# Substitutions in a minibinder against a methyltransferase type 11 domain-containing protein

The site on this methyltransferase type 11 domain-containing protein posed a problem of mixed chemistry. Aromatic and aliphatic side chains lay among glutamines, aspartates and arginines, so a binder had to cover nonpolar surface without stripping water from polar groups and leaving them unpaired.

Target sequence: MTLQEQFGQIDVYLFDQILRGNISPGMRVVDAGCGGGRNIQYLLREGYQVFGVDVSAEAVAAVRKMASELAPGLSAENFQVARVEAMPFTDEFADVVVCHSVLHFAQDEAQLEAMVRELWRVLRPGGMLFCRLASTIGAVPGMAFEPRGGRRFRMSHGVEWLLVDEALLMELTRTLGGELVDPLKTTVVQRQRCMTTWVLKKKAQQGEERTFVSSGMPALRP

Starting minibinder, 66 residues: MVKEVKKMLDNAESHDEIEDIMRYEMKTSQNVIDEFMKELRKGNRDALDAAYTLFKWDYGVSSDDQ

Predicted complex (target, then binder):
């Protein structure tokens, strides 16, 4: 198996967190808005306890097929059709929640906040939330971000996204009671968009020392 | 820019030059660089292709660059 086959298309900043030991085998990892499994393939090959949701039934079916081939011991029910703001997991279910290229699809700040609070609910105390999303951070002159009202912009590549700024991310971090794992890092992509990596640690509760949920089964909501 | 990085990697004449391309042009973390350079120093040339593939996907070059 080549390194390309092993690593697939995993996000390099997520892979960095794995290499640093912040995400390790034995942890429950939820990929919120998993798509076709770009960030799941590596985790499946390396034996992680992987879970995922996406609104696309086709995406979930593709990830279930991938999981059946790469990690046949995992239940297909680990991957469900759901919205990020209403995920089928109990409180504090996951050690790590990943939300990559999803949050900028929120229609407004209210939906963004609902999505972020649901990611936080599913995350156990002491766990890590890894997000990557579109922003205005690091925008250069000449980038065509056409205002559409509130925080929504028409991007130069024709889509309409909700763009966060640094102030909003820091306010969300504060109101969640989270702590940044790393300073915000932004990549300007093709002079079309700014992609910000937002990684938070949820504080451990007093007396909380475990890194796993006590239940041995996925805690899916009915 | 993505194709320019590919040319730079293809034309690199030393491991130090490859490492500098990964650090300054691909702008990835030292931990990721170290992992790929470890494989490259073992003689696994697949490491260059794997690193470029992850960089390409990170920059969202799929449908937009095709």
């Amino acid at each position: 198996m080549t390194l390309q086959e092993q690593f697939g298309q995993i996000d390099v900043y997520l892979f960095d967190q794995i290499l640093r030991g912040n995400i390790s085998p034995g942890m429950r990892v939820v990929d919120a808005g998993c798509g076709g499994g770009r960030n799941i393939q590596y985790l499946l090959r390396e034996g992680y306890q992987v879970f995922g949701v996406d609104v696309s039934a086709e995406a979930v079916a593709a990830v279930r097929k991938m999981a059946s081939e790469l990690a046949p011991g995992l239940s297909a029910e680990n991957f469900q059709v759901a919205r990020v703001e209403a995920m089928p997991f109990t409180d504090e279910f996951a050690d790590v929640v990943v939300c990559h290229s999803v949050l900028h699809f929120a229609q407004d700040e209210a939906q963004l906040e609902a999505m972020v609070r649901e990611l936080w609910r599913v995350l156990r105390p002491g766990g890590m939330l890894f997000c990557r999303l579109a922003s205005t951070i690091g925008a250069v002159p000449g980038m065509a971000f056409e205002p559409r009202g509130g925080r929504r912009f028409r991007m130069s590549h024709g889509v309409e996204w909700l763009l966060v700024d640094e102030a909003l991310l820091m306010e969300l971090t504060r109101t969640l009671g989270g702590e940044l794992v790393d300073p915000l890092k932004t990549t300007v992509v093709q002079r079309q968009r700014c992609m910000t990596t937002w990684v938070l640690k949820k504080k451990a509760q007093q007396g909380e020392e475990r890194t796993f949920v006590s239940s041995g089964m996925p805690a899916l909501r009915p | 820019m993505v194709k320019e990085v590919k040319k730079m990697l293809d034309n690199a004449e030393s491991h130090d030059e490859i490492e500098d391309i990964m650090r300054y042009e691909m702008k990835t973390s030292q931990n990721v660089i170290d992992e790929f350079m470890k494989e490259l120093r073992k003689g696994n040339r697949d490491a260059l292709d794997a690193a470029y593939t992850l960089f390409k996907w990170d920059y969202g070059v799929s449908s937009d660059d095709q």

All structures and binding effects described here were computed, and none was measured in an experiment. Each round was compared with the parent sequence, meaning the best design up to that point. Substitutions always refer to the binder.

1. The first round combined p.Ala47Tyr and p.Tyr59Leu in helix 4, adding one aromatic ring and removing another. The starting design had no reliable pose, so neither old residue had assignable contacts. The pair was a predicted loss for binding. The variant could not be placed reliably either, leaving the loss unexplained.

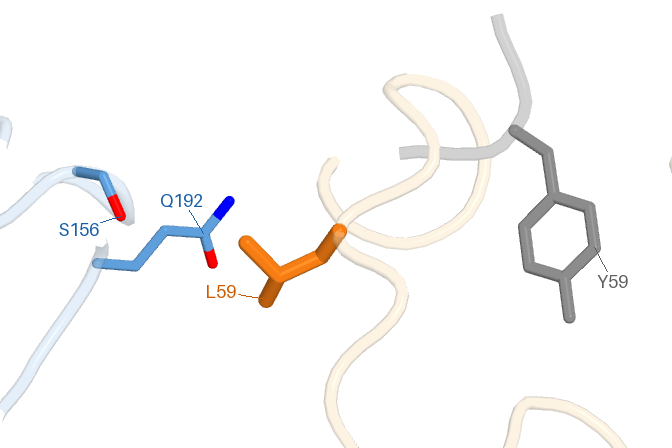
The p.Tyr59Leu site near target Ser156 and Gln192, with the old binder laid onto the new pose (old side chain gray, new one orange, target residues blue). Here and below, any dashes link polar atoms that lie close in one sampled model; the text counts only contacts that most of the models share.

2. In helix 3, p.Asn31Gln lengthened an amide side chain, whose partners were unknown, by one methylene. The modelled complex seemed more loosely bound. Its geometry was too uncertain to show why.

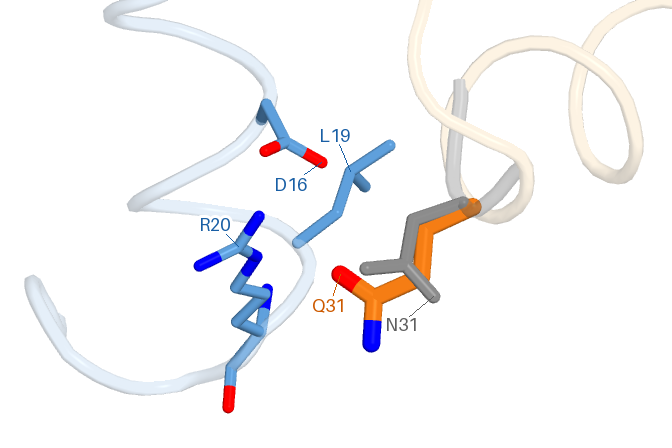
The p.Asn31Gln site with target Asp16, Leu19 and Arg20.

3. Next, p.Asn31Leu made the same position nonpolar, while p.Asp58Tyr replaced a carboxylate in helix 4 with a phenol. The variant was predicted to perform worse than the parent sequence. With no trustworthy pose and two simultaneous changes, neither could be singled out.

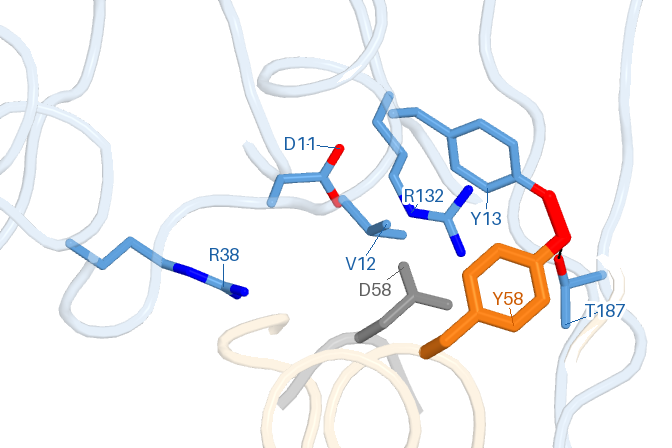
The p.Asp58Tyr site with target Asp11, Val12, Tyr13, Arg38, Arg132 and Thr187.

4. In the C-terminal loop, p.Asp64Tyr exchanged an acid with no established partner for an aromatic residue. Binding was expected to be on par with that of the parent sequence. The binder's placement remained unresolved, and the substitution was not kept.

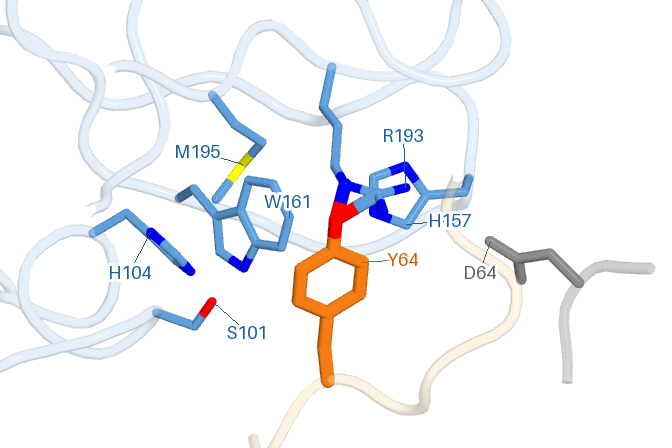
The p.Asp64Tyr site near target His104, His157, Trp161 and Arg193, with the old binder laid onto the new pose.

5. Together, p.Ala50Val and p.Leu54Phe enlarged two nonpolar side chains a turn apart in helix 4. The combination appeared detrimental to predicted binding. Crowding was conceivable, but there was no dependable pose before or after to support that reading.

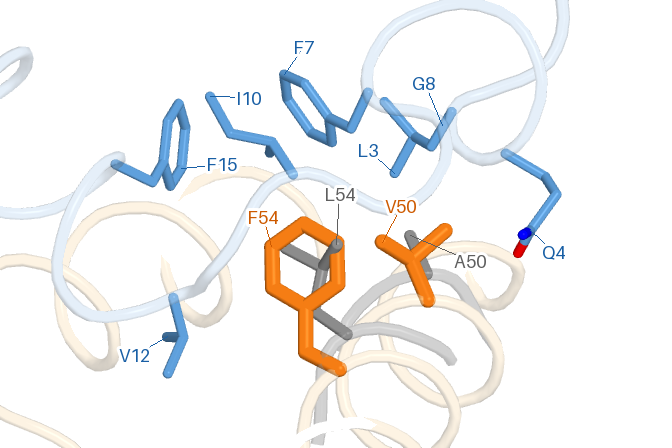
The p.Ala50Val and p.Leu54Phe sites with target Leu3, Gln4, Phe7, Ile10, Val12 and Phe15.

6. In helix 3, p.Val32Ile added one carbon to a branched side chain whose contacts were undefined. This was a computed loss for binding, again without a clear structure to explain it. The starting design remained the parent sequence.

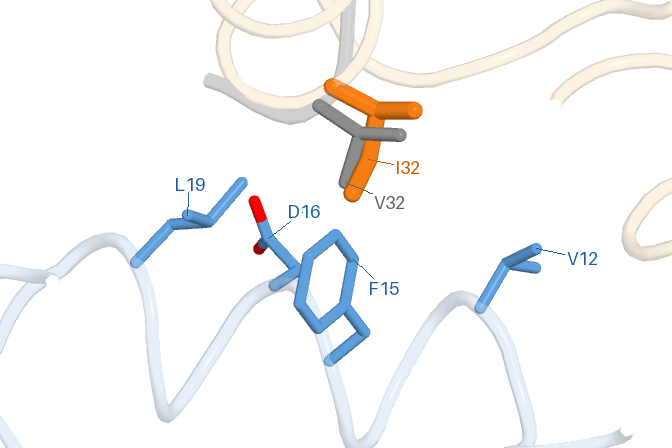
The p.Val32Ile site with target Val12, Phe15, Asp16 and Leu19.

7. In the loop before helix 3, p.Thr28Phe put an aromatic ring in place of a small polar residue with no assignable contacts. The modelled complex seemed far more tightly bound, and the substitution was carried forward. The binder now had a well-defined pose, with Phe28 resting against target Val12. The ring probably supplied a hydrophobic anchor that favored one docking arrangement.

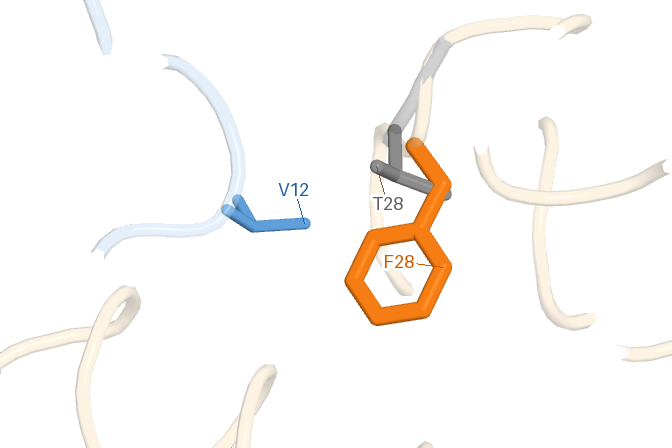
The p.Thr28Phe site with target Val12.

8. At the neighboring loop position, p.Ser29Pro removed a serine that lay against target Asp16 and hydrogen-bonded to it. The variant was predicted to outperform the parent sequence and took its place. Pro29 gave up the hydrogen bond but touched target Val12, Tyr13 and Asp16. Broader packing, perhaps helped by a stiffer loop, apparently outweighed the polar interaction.

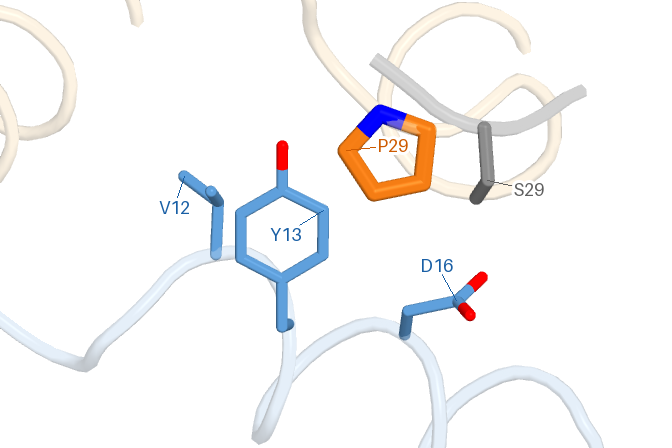
The p.Ser29Pro site with target Val12, Tyr13 and Asp16.

9. In helix 3, p.Phe36Asp replaced a ring that packed against target Phe7 with a short acid. Expected binding was far weaker than that of the parent sequence. The variant no longer held a definite pose, plausibly because it had lost an aromatic contact and brought a charge up to nonpolar surface.

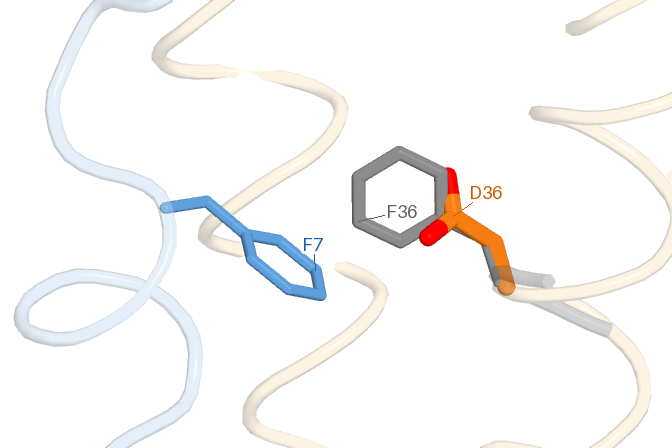
The p.Phe36Asp site with target Phe7, the variant laid onto the earlier design's pose.

10. With p.Asn31Ala, helix 3 shed an amide that hydrogen-bonded to target Asp16 and touched target Leu19. The substitution appeared beneficial to predicted binding and was retained. Ala31 sat against target Arg20; elsewhere, binder Leu54 gained contact with target Phe15, and binder Tyr59 lost contact with target Val189. A small residue may have let the helices settle better, consistent with the poorer glutamine and leucine variants, although those had a different parent and leucine was not tested alone.

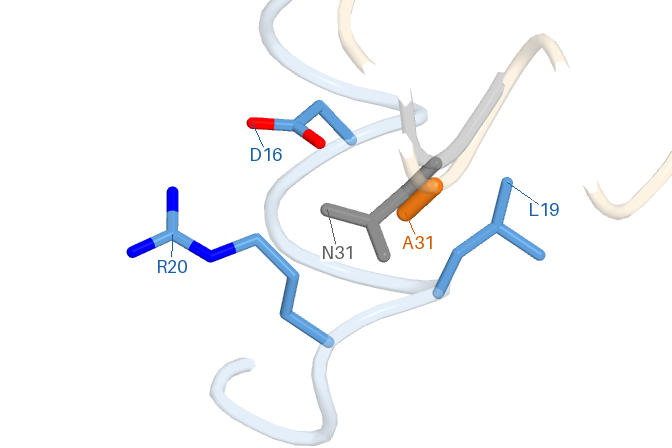
The p.Asn31Ala site with target Asp16, Leu19 and Arg20.

11. In helix 4, p.Asp46Leu replaced an aspartate that touched target Thr2 and Leu3 and hydrogen-bonded to the backbone of target Leu3 and Gln4. It was a large predicted loss for binding. Leu46 reached only target Thr2, and binder Asp49 lost contact with target Gln4. The carboxylate had probably capped exposed backbone NH groups at the start of the target helix, which a leucine side chain cannot do.

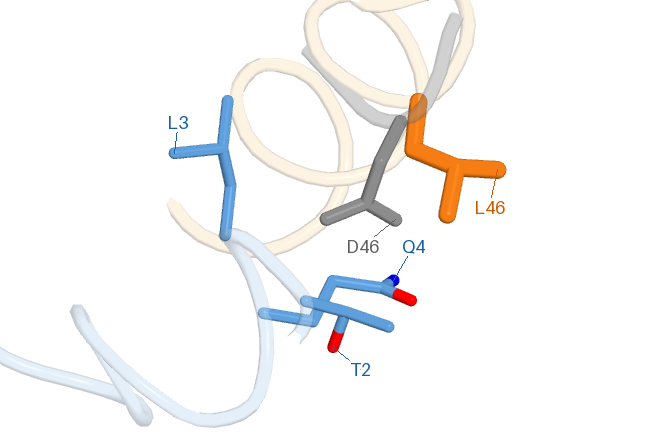
The p.Asp46Leu site with target Thr2, Leu3 and Gln4.

12. In the C-terminal loop, p.Ser63Glu added a charge where serine had no persistent target contact. The modelled complex seemed about as tightly bound, and the parent sequence stood. Glu63 found no lasting partner either, suggesting that this position mostly faced solvent.

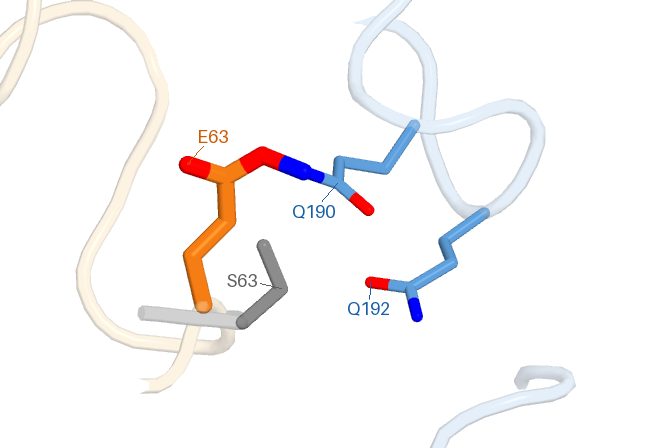
The p.Ser63Glu site with target Gln190 and Gln192.

13. This round paired p.Val32Lys in helix 3 with p.Ala50Gly in helix 4. The valine had packed against target Phe15, Asp16 and Leu19, and the alanine against target Leu3 and Gln4. The variant was predicted to perform far worse than the parent sequence, and it could not be docked with confidence. Lysine may have buried a charge, and glycine may have removed packing and loosened its helix, but the effects could not be separated.

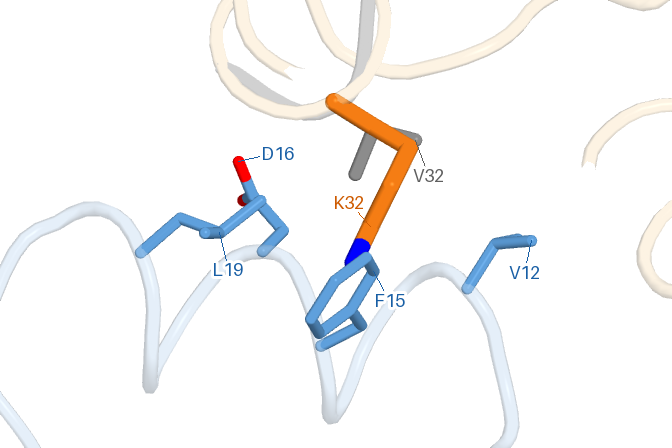
The p.Val32Lys site with target Val12, Phe15, Asp16 and Leu19, the variant laid onto the earlier design's pose.

14. In helix 4, p.Tyr59Met replaced a ring that touched target Thr187, while p.Ser62Tyr replaced a loop serine hydrogen-bonded to target Arg193. Binding was expected to be stronger than that of the parent sequence, and both were carried forward. Met59 made a backbone hydrogen bond with target Gln190, Tyr62 had no stable partner, and binder Trp57 gained contact with target Arg38. The end of helix 4 may have seated more favorably, though neither substitution could be credited alone.

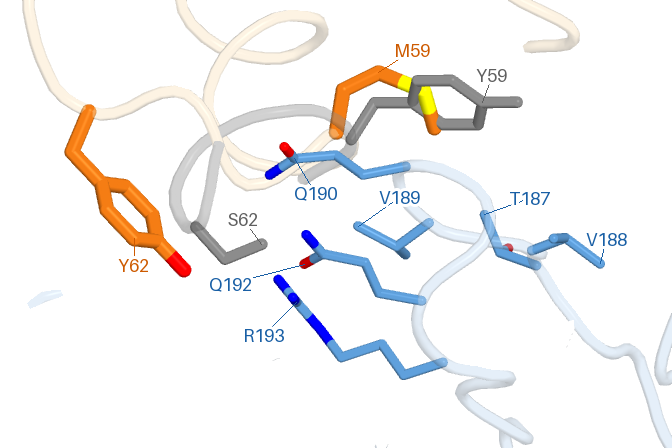
The p.Tyr59Met and p.Ser62Tyr sites with target Thr187, Val188, Val189, Gln190, Gln192 and Arg193.

15. Also in helix 4, p.Trp57Tyr put a smaller aromatic where the indole had lain against target Gln9 and Arg38. It appeared inconsequential for predicted binding and was not adopted. Tyr57 kept both contacts, while target Val12 gained contact with binder Asp58 and lost it with binder Pro29. Either ring seemed adequate to support those long polar side chains.

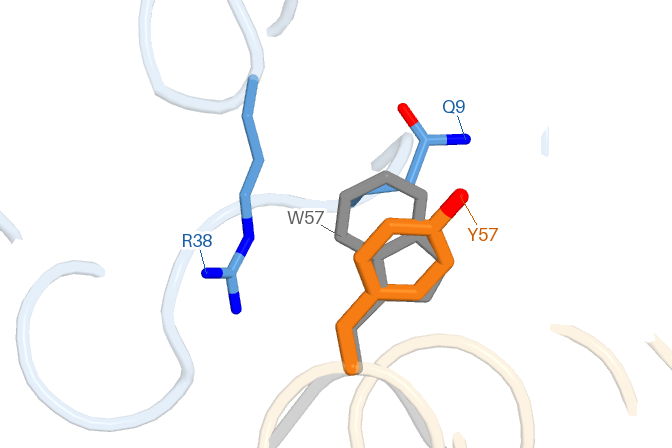
The p.Trp57Tyr site with target Gln9 and Arg38.

16. With p.Phe28Ile, the loop ring resting on target Val12 became a branched aliphatic group. This was a large computed loss for binding. Ile28 still touched that valine and binder Asp58 now reached it, but binder Pro29, Asn44 and Leu54 lost their respective contacts with target Val12, Leu3 and Gln9. Hydrophobicity alone seemed insufficient; the ring's size and shape probably helped position the whole binder.

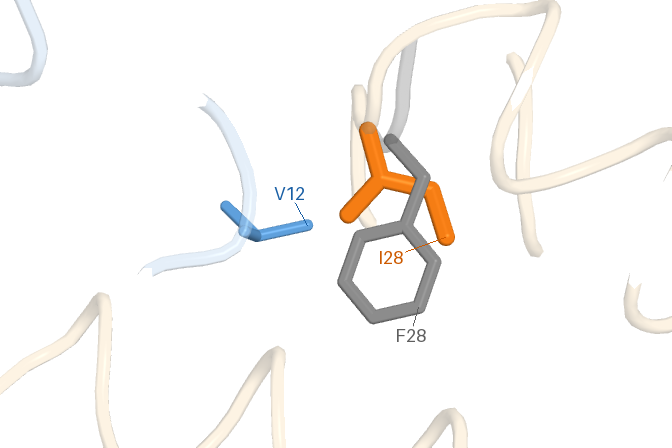
The p.Phe28Ile site with target Val12.

17. In helix 3, p.Val32Phe enlarged the residue lying against target Phe15, Asp16 and Leu19, and p.Glu39Met removed a charge beside target Leu3. The modelled complex seemed far more loosely bound. Phe32 touched target Val12, Phe15 and Leu19, and Met39 stayed on target Leu3. Binder Phe36 and Thr53 gained packing against target Phe15 and Gln4, respectively, but binder Ala50 lost target Gln4, and binder Leu54 lost target Gln9 and Val12. The new ring may have displaced helix 4, although the methionine could also have contributed.

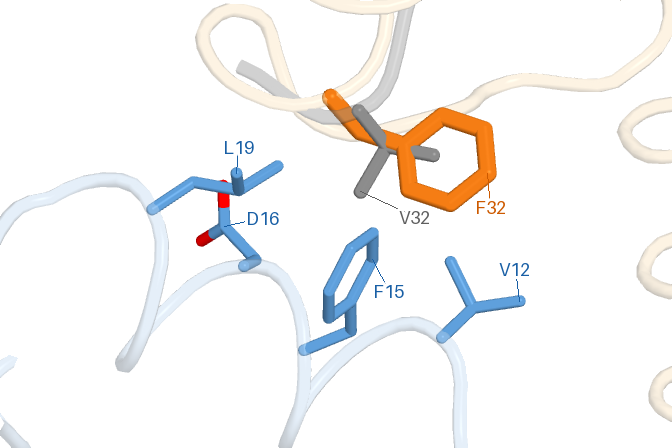
The p.Val32Phe site with target Val12, Phe15, Asp16 and Leu19.

The best design overall came from round 14 and carried p.Thr28Phe, p.Ser29Pro, p.Asn31Ala, p.Tyr59Met and p.Ser62Tyr. It had a confidently modelled interface and was predicted to bind far better than the starting design.

Final sequence: MVKEVKKMLDNAESHDEIEDIMRYEMKFPQAVIDEFMKELRKGNRDALDAAYTLFKWDMGVYSDDQ

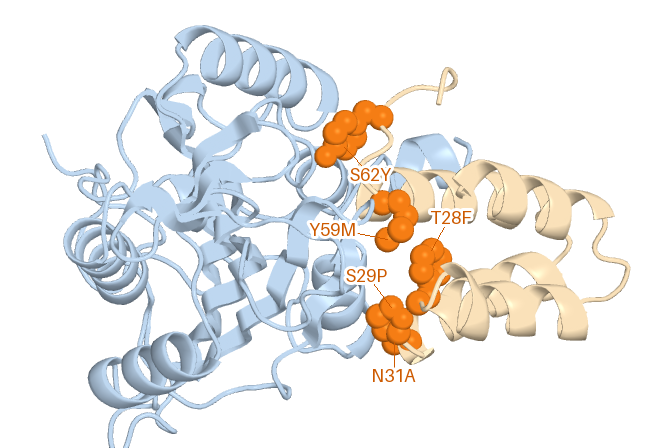
The whole final complex, with the target pale blue, the binder pale orange and side chains that differ from the start as orange spheres.

The predictions favored closely fitted nonpolar contacts along the target helix bearing Val12, Tyr13, Phe15 and Leu19. On the binder, that meant an aromatic ring at position 28, proline at 29, a small residue at 31 and valine at 32. They also favored binder Phe36 against target Phe7, and a hydrogen-bond acceptor, binder Asp46, at the backbone of target Leu3 and Gln4.

Further along helix 4, the preferred binder kept Ala50 against target Leu3 and Gln4, Leu54 against target Gln9, Ile10, Val12 and Phe15, and Asp58 in a salt bridge with target Arg132, despite the nearby like charge of target Asp11. Those choices, like Met59 with Tyr62, rested only on paired substitutions. Binder position 57 accepted either aromatic tried, and the changes at 63 and 64 mattered little. The predictions argued against extra bulk at 32, a branched aliphatic at 28, an acid at 36 and a hydrocarbon at 46, and, less directly, against charge at 32 or resizing 50 and 54.